User: A tyrosine on a helix of ADP-ribosylation factor-like protein 3, from Neoptera, sits among several leucines of a 75-residue minibinder. How do mutations to the binder affect this interface?

Target: MGLLSFLRKILGSKTKEVKILLLGLDNAGKTTLLKGLAKEDIEHVTPTVGFNIKTVRSQGFRLNVWDIGGQRRIREYWKKYFNEVDVLIYMIDSSDKQRFEESGYELVMLLSEEELQDVPVLIFANKQDLENAANISEIIEAFNLTMLNNRAWQIQPCSATLKEGIKEGMEWIGQTMKKK

Starting binder: MSERARRLVESGGFDLFEALYRALGESDLADRIKEIFDEQKRRLDRARDRRSRRSVKEIIAMLTVLLERRVAARQ

Predicted starting complex, target first:
């Protein structure tokens, strides 16, 4: 059973499309995760004007994926993708500690978007298969995740390449959305 | 929210901007952070409900902690 099929099973037979944002710095593993999630039912992978967004529709889910960061004027174009988001997945390269500060600022600026207020956040601490990967406690500390008290959030260690920890993330999403 | 973050929210963020540019320099990132702070201040001023106000204060507090860490690391 594919991972989106697994998530759909948890959510039941809903007619409403579920919108997911998959964001993070370049090289965090977003494309690898997307390809793993979409393998079962790939309808489209569409480039978008202005920045390199990937849009995939599969199994009643719409996934919008792009590298976070960049110039101020590009962020104006992101706002149209923030409407009616059901869950935010934020990817972190656990082995790239030098970029934790940068990724931390980007996460907070993303969460500052009014349209994303109250949207649950799943943080994938990706690349745990690498020897130098930071553990969960180090990432929680570096990103100040315990300060997130006004939304549902979870951090999940994973390896998108090895498909480890991803199902646990999908399970959390499913249970969190059922409570909505 | 830290006492420093609370004072920064109440002062309109002047001390935060000074610390921001000291820690990050005059950079695109610093400018983006300043814009976010200004946006959050405006959201707080037009508060629609308690939940939104808490969310805004949380964002400001998190940004403040990150900036304080950057300043401390330069010492």
């Amino acid at each position: 059973m594919g991972l989106l099929s697994f998530l759909r099973k948890i959510l039941g037979s809903k007619t409403k499309e579920v919108k997911i944002l998959l964001l993070g710095l370049d090289n965090a593993g977003k494309t690898t995760l997307l390809k793993g999630l979409a393998k079962e039912d790939i309808e489209h992978v569409t480039p978008t004007v202005g920045f390199n967004i990937k849009t995939v529709r599969s199994q009643g889910f719409r996934l919008n994926v792009w590298d976070i960061g960049g110039q101020r004027r590009i962020r104006e174009y992101w706002k149209k993708y923030f409407n009616e988001v059901d869950v935010l997945i934020y990817m972190i390269d656990s082995s790239d500690k030098q970029r934790f500060e940068e990724s931390g600022y980007e996460l907070v600026m993303l969460l500052s978007e009014e349209e994303l207020q109250d949207v649950p956040v799943l943080i994938f601490a990706n690349k745990q298969d690498l020897e130098n990967a930071a553990n969960i406690s180090e990432i929680i500390e570096a990103f100040n995740l315990t300060m997130l008290n006004n939304r549902a959030w979870q951090i999940q260690p994973c390896s998108a390449t090895l498909k480890e920890g991803i199902k646990e993330g999908m399970e959390w999403i499913g249970q969190t959305m059922k409570k909505k | 929210m830290s006492e420093r973050a609370r004072r920064l929210v109440e002062s309109g963020g002047f001390d935060l901007f000074e610390a921001l540019y000291r820690a990050l320099g005059e950079s695109d990132l610093a400018d983006r952070i300043k814009e976010i702070f200004d946006e959050q201040k405006r959201r707080l001023d037009r508060a629609r409900d308690r939940r939104s106000r808490r969310s805004v204060k949380e964002i400001i507090a998190m940004l403040t902690v990150l900036l304080e860490r950057r300043v401390a690391a330069r010492q």

Expert: That tyrosine is target Y105, beside nonpolar V108 and M109, with an acidic loop nearby. The binder meets this surface with helices 3 and 4. All structures and effects here come from a prediction model, and real binding may differ.

User: In the first trial, is predicted binding preserved, improved or reduced by L24→A, I33→M and I59→W?

Expert: Greatly reduced, with no reliable complex predicted. Binder I33 originally touches target Y105, while L24 lies off the interface. Binder I59 nestles against target V108, L111 and S112, where tryptophan may be too bulky, though its effect is not isolated.

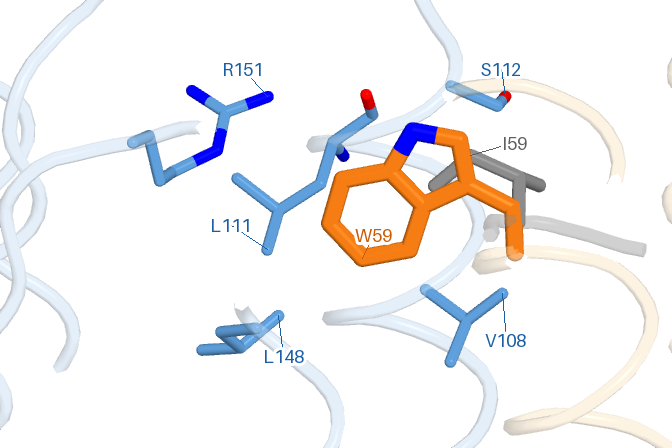
I59→W near target V108, L111 and S112, with the old side chain gray, the new one orange and target residues blue. Here and below, any dashes link polar atoms that lie close in one sampled model; the text follows the consensus of the predictions, so the two can differ.

User: For E35→W, S52→A, M62→Y and R69→L, which way does modelled binding move?

Expert: Sharply downward, leaving the binder's placement uncertain. The replacements cannot reproduce E35's salt bridge to target R72, S52's hydrogen bond to target Q117, or R69's bonds around target E141. Tyrosine may also fit poorly where M62 meets target V108, M147 and L148.

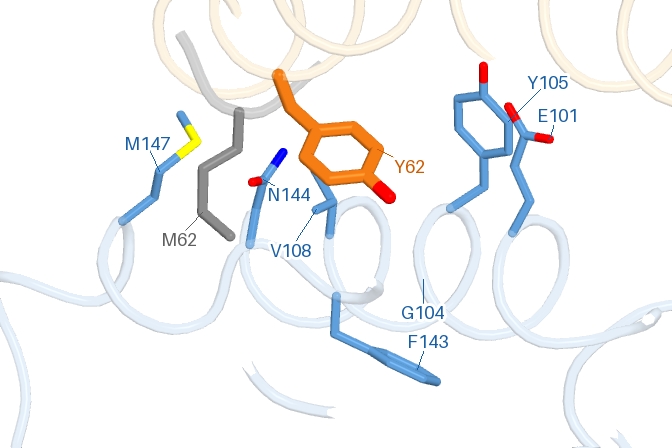
M62→Y near target Y105, V108 and M147.

User: Is the variant with R32→Q, Q40→A, R48→L and R51→Y expected to outperform the running best?

Expert: No, it is predicted to fall far short, without a dependable pose. Binder R32 and R51 pair with target E106 and D118, and Q40 bonds to the target's S112 backbone. Losing these polar links plausibly matters more than changing R48, a loop residue with no steady contact.

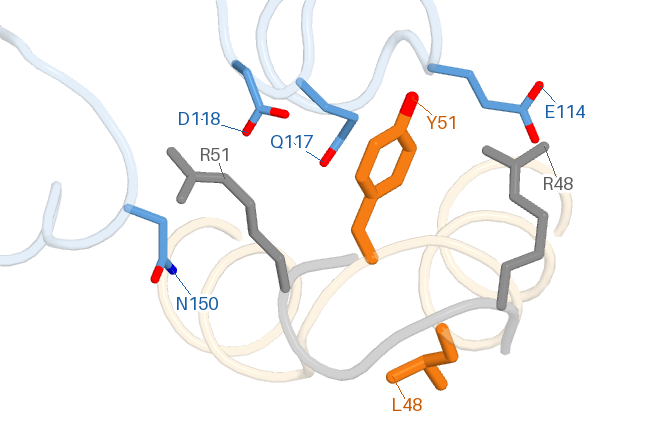
R51→Y and R48→L with target E114, Q117 and D118.

User: Predict the direction in which L24→F and R69→Y shift affinity.

Expert: Downward; predicted affinity drops steeply, and no convincing complex forms. Binder R69 bonds to target N144 and the E141 and A142 backbone, and tyrosine lacks its charge and multiple donors. However, L24→F could also disturb the binder's fold.

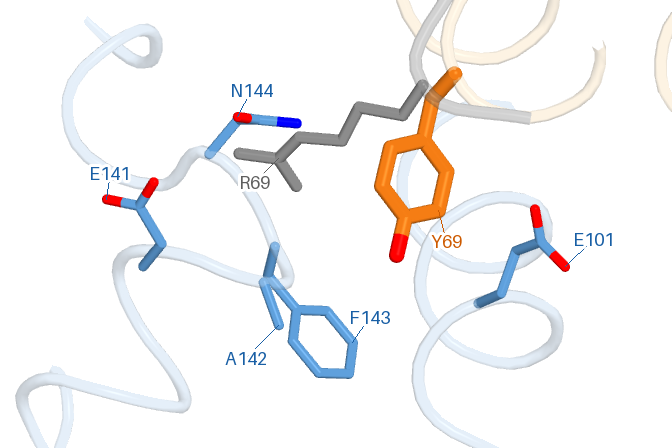
R69→Y laid onto the earlier pose, near target E141, A142 and N144.

User: Characterise the predicted outcome of R46→M, R48→F, S52→D and R70→Y.

Expert: Severely impaired binding, with no settled pose. Binder R46 and R70 give up the charges that pair with target E114 and E101. D52 also brings a negative charge toward the acidic loop, which may repel it.

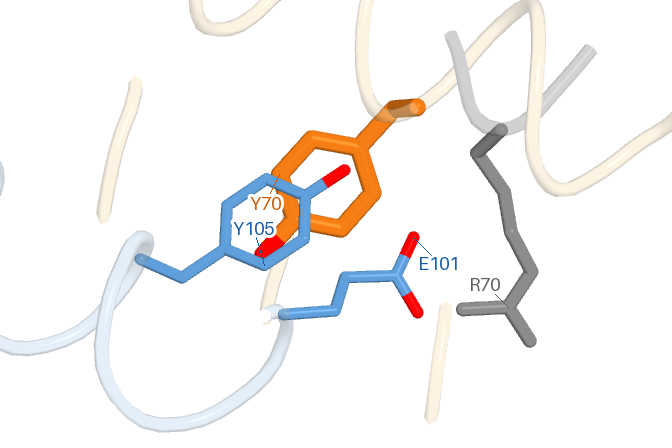
R70→Y laid onto the earlier pose, near target E101 and Y105.

User: Estimate whether E39→R, S55→D and R70→H improve, impair or maintain binding.

Expert: They likely improve it, and this becomes the running best. Binder E39 has no steady partner, but R39 forms a salt bridge with target E113 and a hydrogen bond with S112, despite lying near the target's positive R75. D55 still touches target Q117 and adds a salt bridge to R151. H70 trades the salt bridge to target E101 for a hydrogen bond. Better charge matching may explain the gain.

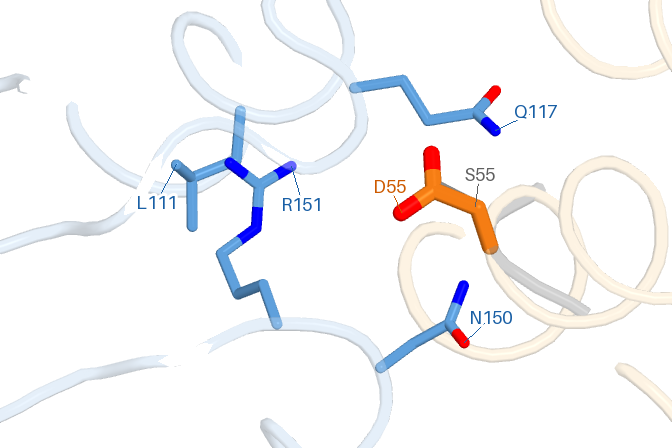
S55→D near target Q117 and R151.

User: Is predicted binding preserved, improved or reduced following L29→H, E35→D and R43→Q?

Expert: Heavily reduced, and the model cannot place the binder reliably. Histidine puts a polar ring where L29 meets target Y105. The other replacements are shorter, and may not reach as E35 now does to target R75, or R43 to target E114 and Q117.

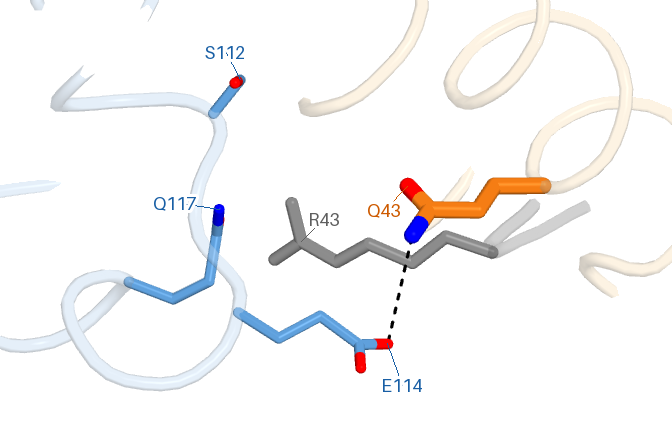
R43→Q near target S112, E114 and Q117.

User: For G13→D and I36→L, what is the direction of any computed change?

Expert: Steeply downward. Binder position 13, in a loop, stays off the interface. L36 keeps isoleucine's contact with target M109 and adds Y105 and V108, while binder R32 leaves M109 and Q40 loses its bond to the target's S112 backbone. These shifts do not clearly explain so large a drop.

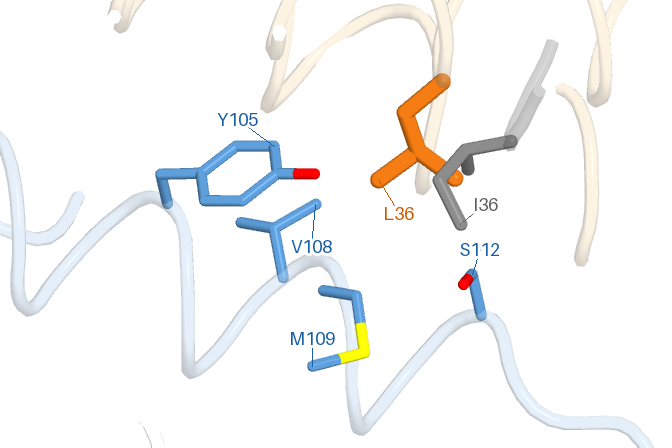
I36→L near target Y105, V108 and M109.

User: Would the variant with R43→Y and L67→E be predicted to beat the running best?

Expert: No, it underperforms badly and yields no trustworthy pose. Tyrosine may not reproduce binder R43's flexible reach to target E114 and Q117. L67's backbone bonds to target Y105, so glutamate probably puts a charge beside that ring, where leucine may fit better.

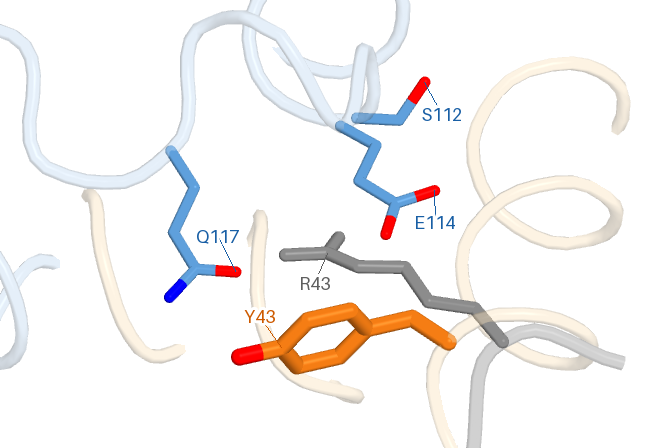
R43→Y laid onto the earlier pose, near target E114 and Q117.

User: Which way are R32→Y and R39→W expected to shift affinity?

Expert: Far downward, with no clear predicted arrangement. Binder R32 and R39 pair with target E106 and E113. Bulky neutral rings cannot make those salt bridges, a plausible cause of the loss.

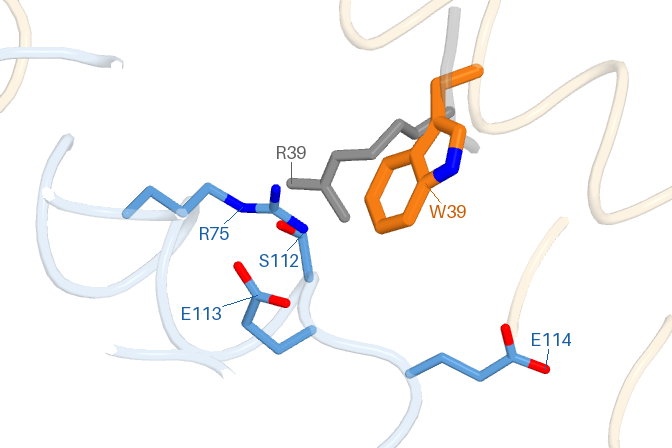
R39→W laid onto the earlier pose, near target R75, S112 and E113.

User: How would you characterise modelled binding after I33→L and D55→A?

Expert: Improved, so both mutations join the running best. Binder L33 keeps the contact with target Y105 and also reaches M109. A55 stays against target Q117 but gives up the R151 salt bridge, which therefore seems dispensable. Fuller nonpolar contact or alanine's preference for helices could be responsible.

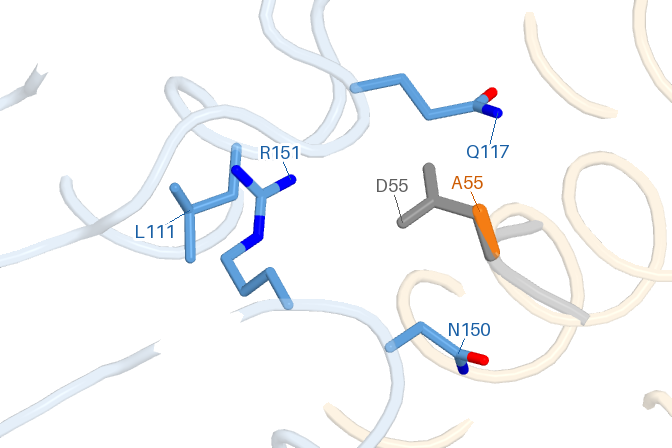
D55→A near target Q117 and R151.

User: Do R46→E, R51→E and E58→N likely improve, impair or maintain binding?

Expert: They likely impair it greatly. The charge reversals break salt bridges to target E114 and D118, and neither glutamate finds a partner, consistent with repulsion by the acidic loop. N58 makes hydrogen bonds to target M147, N149 and N150, but loses E58's snug fit against M147, L148 and N150.

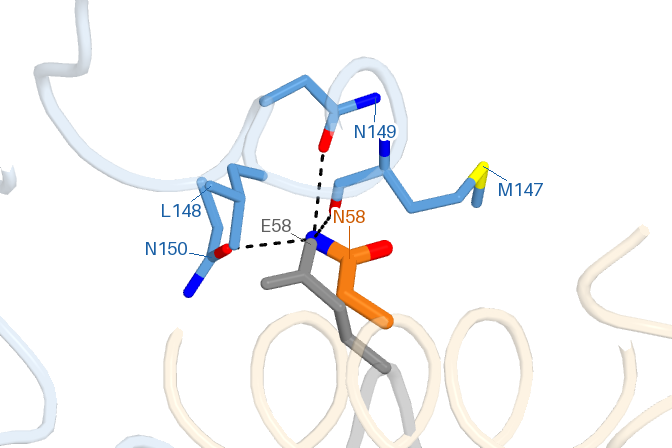
E58→N near target M147, L148, N149 and N150.

User: With Y21→L and V56→I, is predicted binding preserved, improved or reduced?

Expert: Reduced. Neither original residue steadily contacts the target; L21 remains apart and I56 only grazes target Q117. Elsewhere, binder L29 loses touch with target Y105, and R51 fits less closely against target D118, so the effect may be indirect.

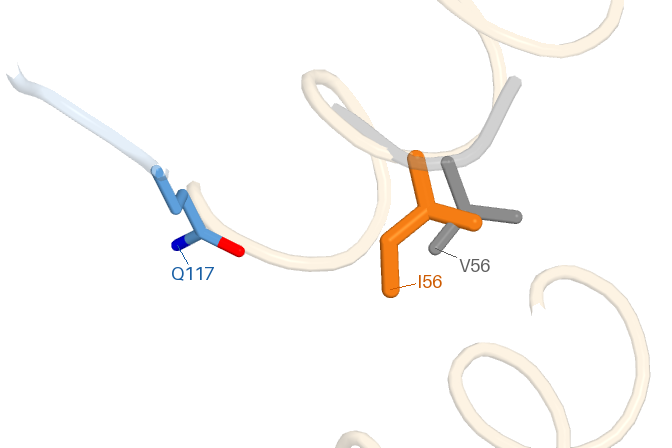
V56→I near target Q117.

User: Indicate the direction of any predicted change for A55→R and L63→F.

Expert: Strongly downward. R55 leaves target Q117 for N150 and a salt bridge with D118. F63 spreads from target V108 onto Y105 and M109, while binder L33 loses Y105. The larger side chains may displace their neighbours, outweighing the added contacts.

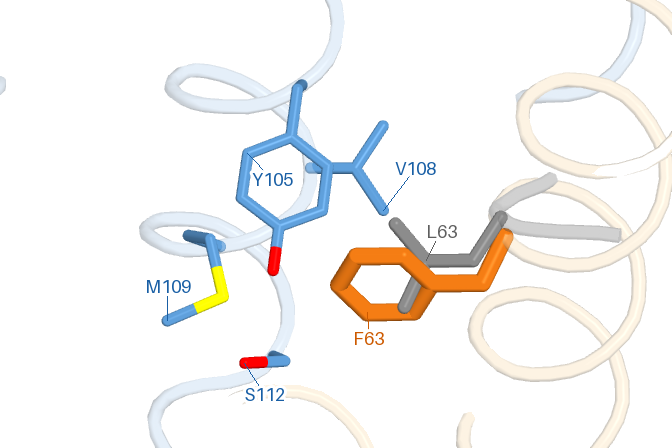
L63→F near target Y105, V108 and M109.

User: Is the variant with G13→D, Y21→L, E58→M and T64→A expected to outperform the running best?

Expert: Yes, it is predicted to bind better and takes its place. Only binder position 58 touches the target. Methionine gives up glutamate's hydrogen bonds but stays against target M147, L148 and N150, suggesting that side-chain length and close fit matter more here. Binder H70 also gains a hydrogen bond to target Y105. D13 and L21 appeared in losing trials, which casts suspicion on their partners there, I36→L and V56→I, without proving it.

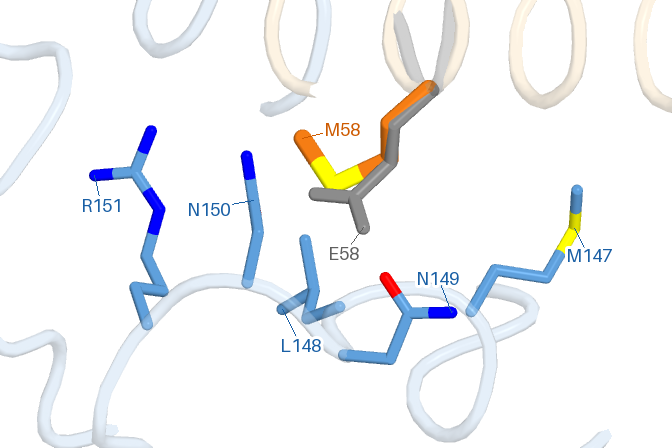
E58→M near target M147, L148 and N150.

User: Predict how R43→K, M62→L and L66→K shift affinity.

Expert: Downward; affinity likely drops a long way. K43 keeps arginine's bond to the target's S112 backbone but loses E114 and Q117. L62 no longer reaches target L148. K66 stays against target Y105, touches G104 and bonds to the A142 backbone, but partly burying its charge may be costly.

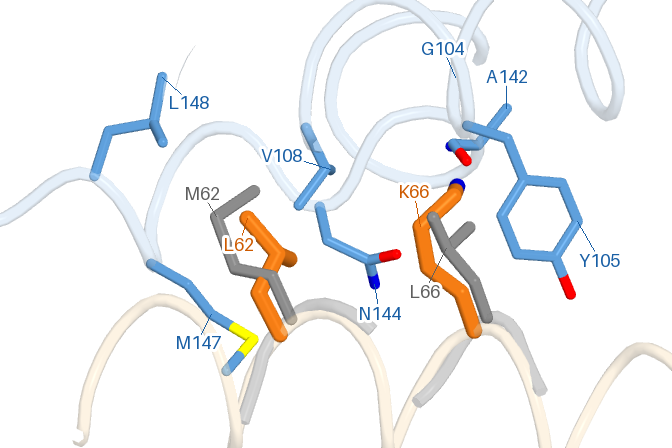
L66→K and M62→L with target Y105, V108, A142 and L148.

User: Which design is best overall?

Expert: The one carrying G13→D, Y21→L, I33→L, E39→R, S55→A, E58→M, T64→A and R70→H. It has a confident modelled interface and is predicted to bind far better than the start.

Its sequence: MSERARRLVESGDFDLFEALLRALGESDLADRLKEIFDRQKRRLDRARDRRSRRAVKMIIAMLAVLLERHVAARQ

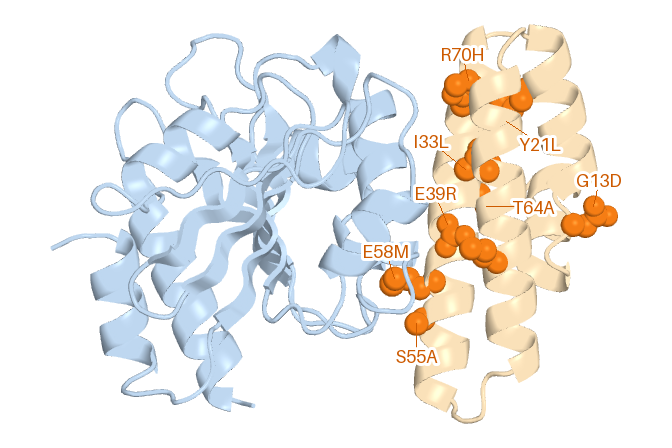
The final complex, with the target pale blue, the binder pale orange and side chains that differ from the start as orange spheres.

User: What does this target want from a binder?

Expert: The predictions favor a nonpolar centre with polar edges, though grouped mutations leave each residue's share uncertain. Binder L29, L33, I36, I59, L63, L66 and L67 cover target Y105, V108 and M109 with medium-sized aliphatic side chains. Long, flexible methionines at 58 and 62 suit target M147 and L148, and a small residue suits 55.

Around that centre, the predictions favor arginines at binder 32, 39, 43, 46 and 51, facing target E106, E113, E114 and D118. Binder Q40, S52 and R69 supply hydrogen bonds, and H70 links target E101 and Y105. They disfavor large rings at 59, 62 and 63, charges at 66 and 67, acids facing the acidic loop, and shorter or aromatic replacements for the arginines at 32, 39, 43, 46, 51 and 69.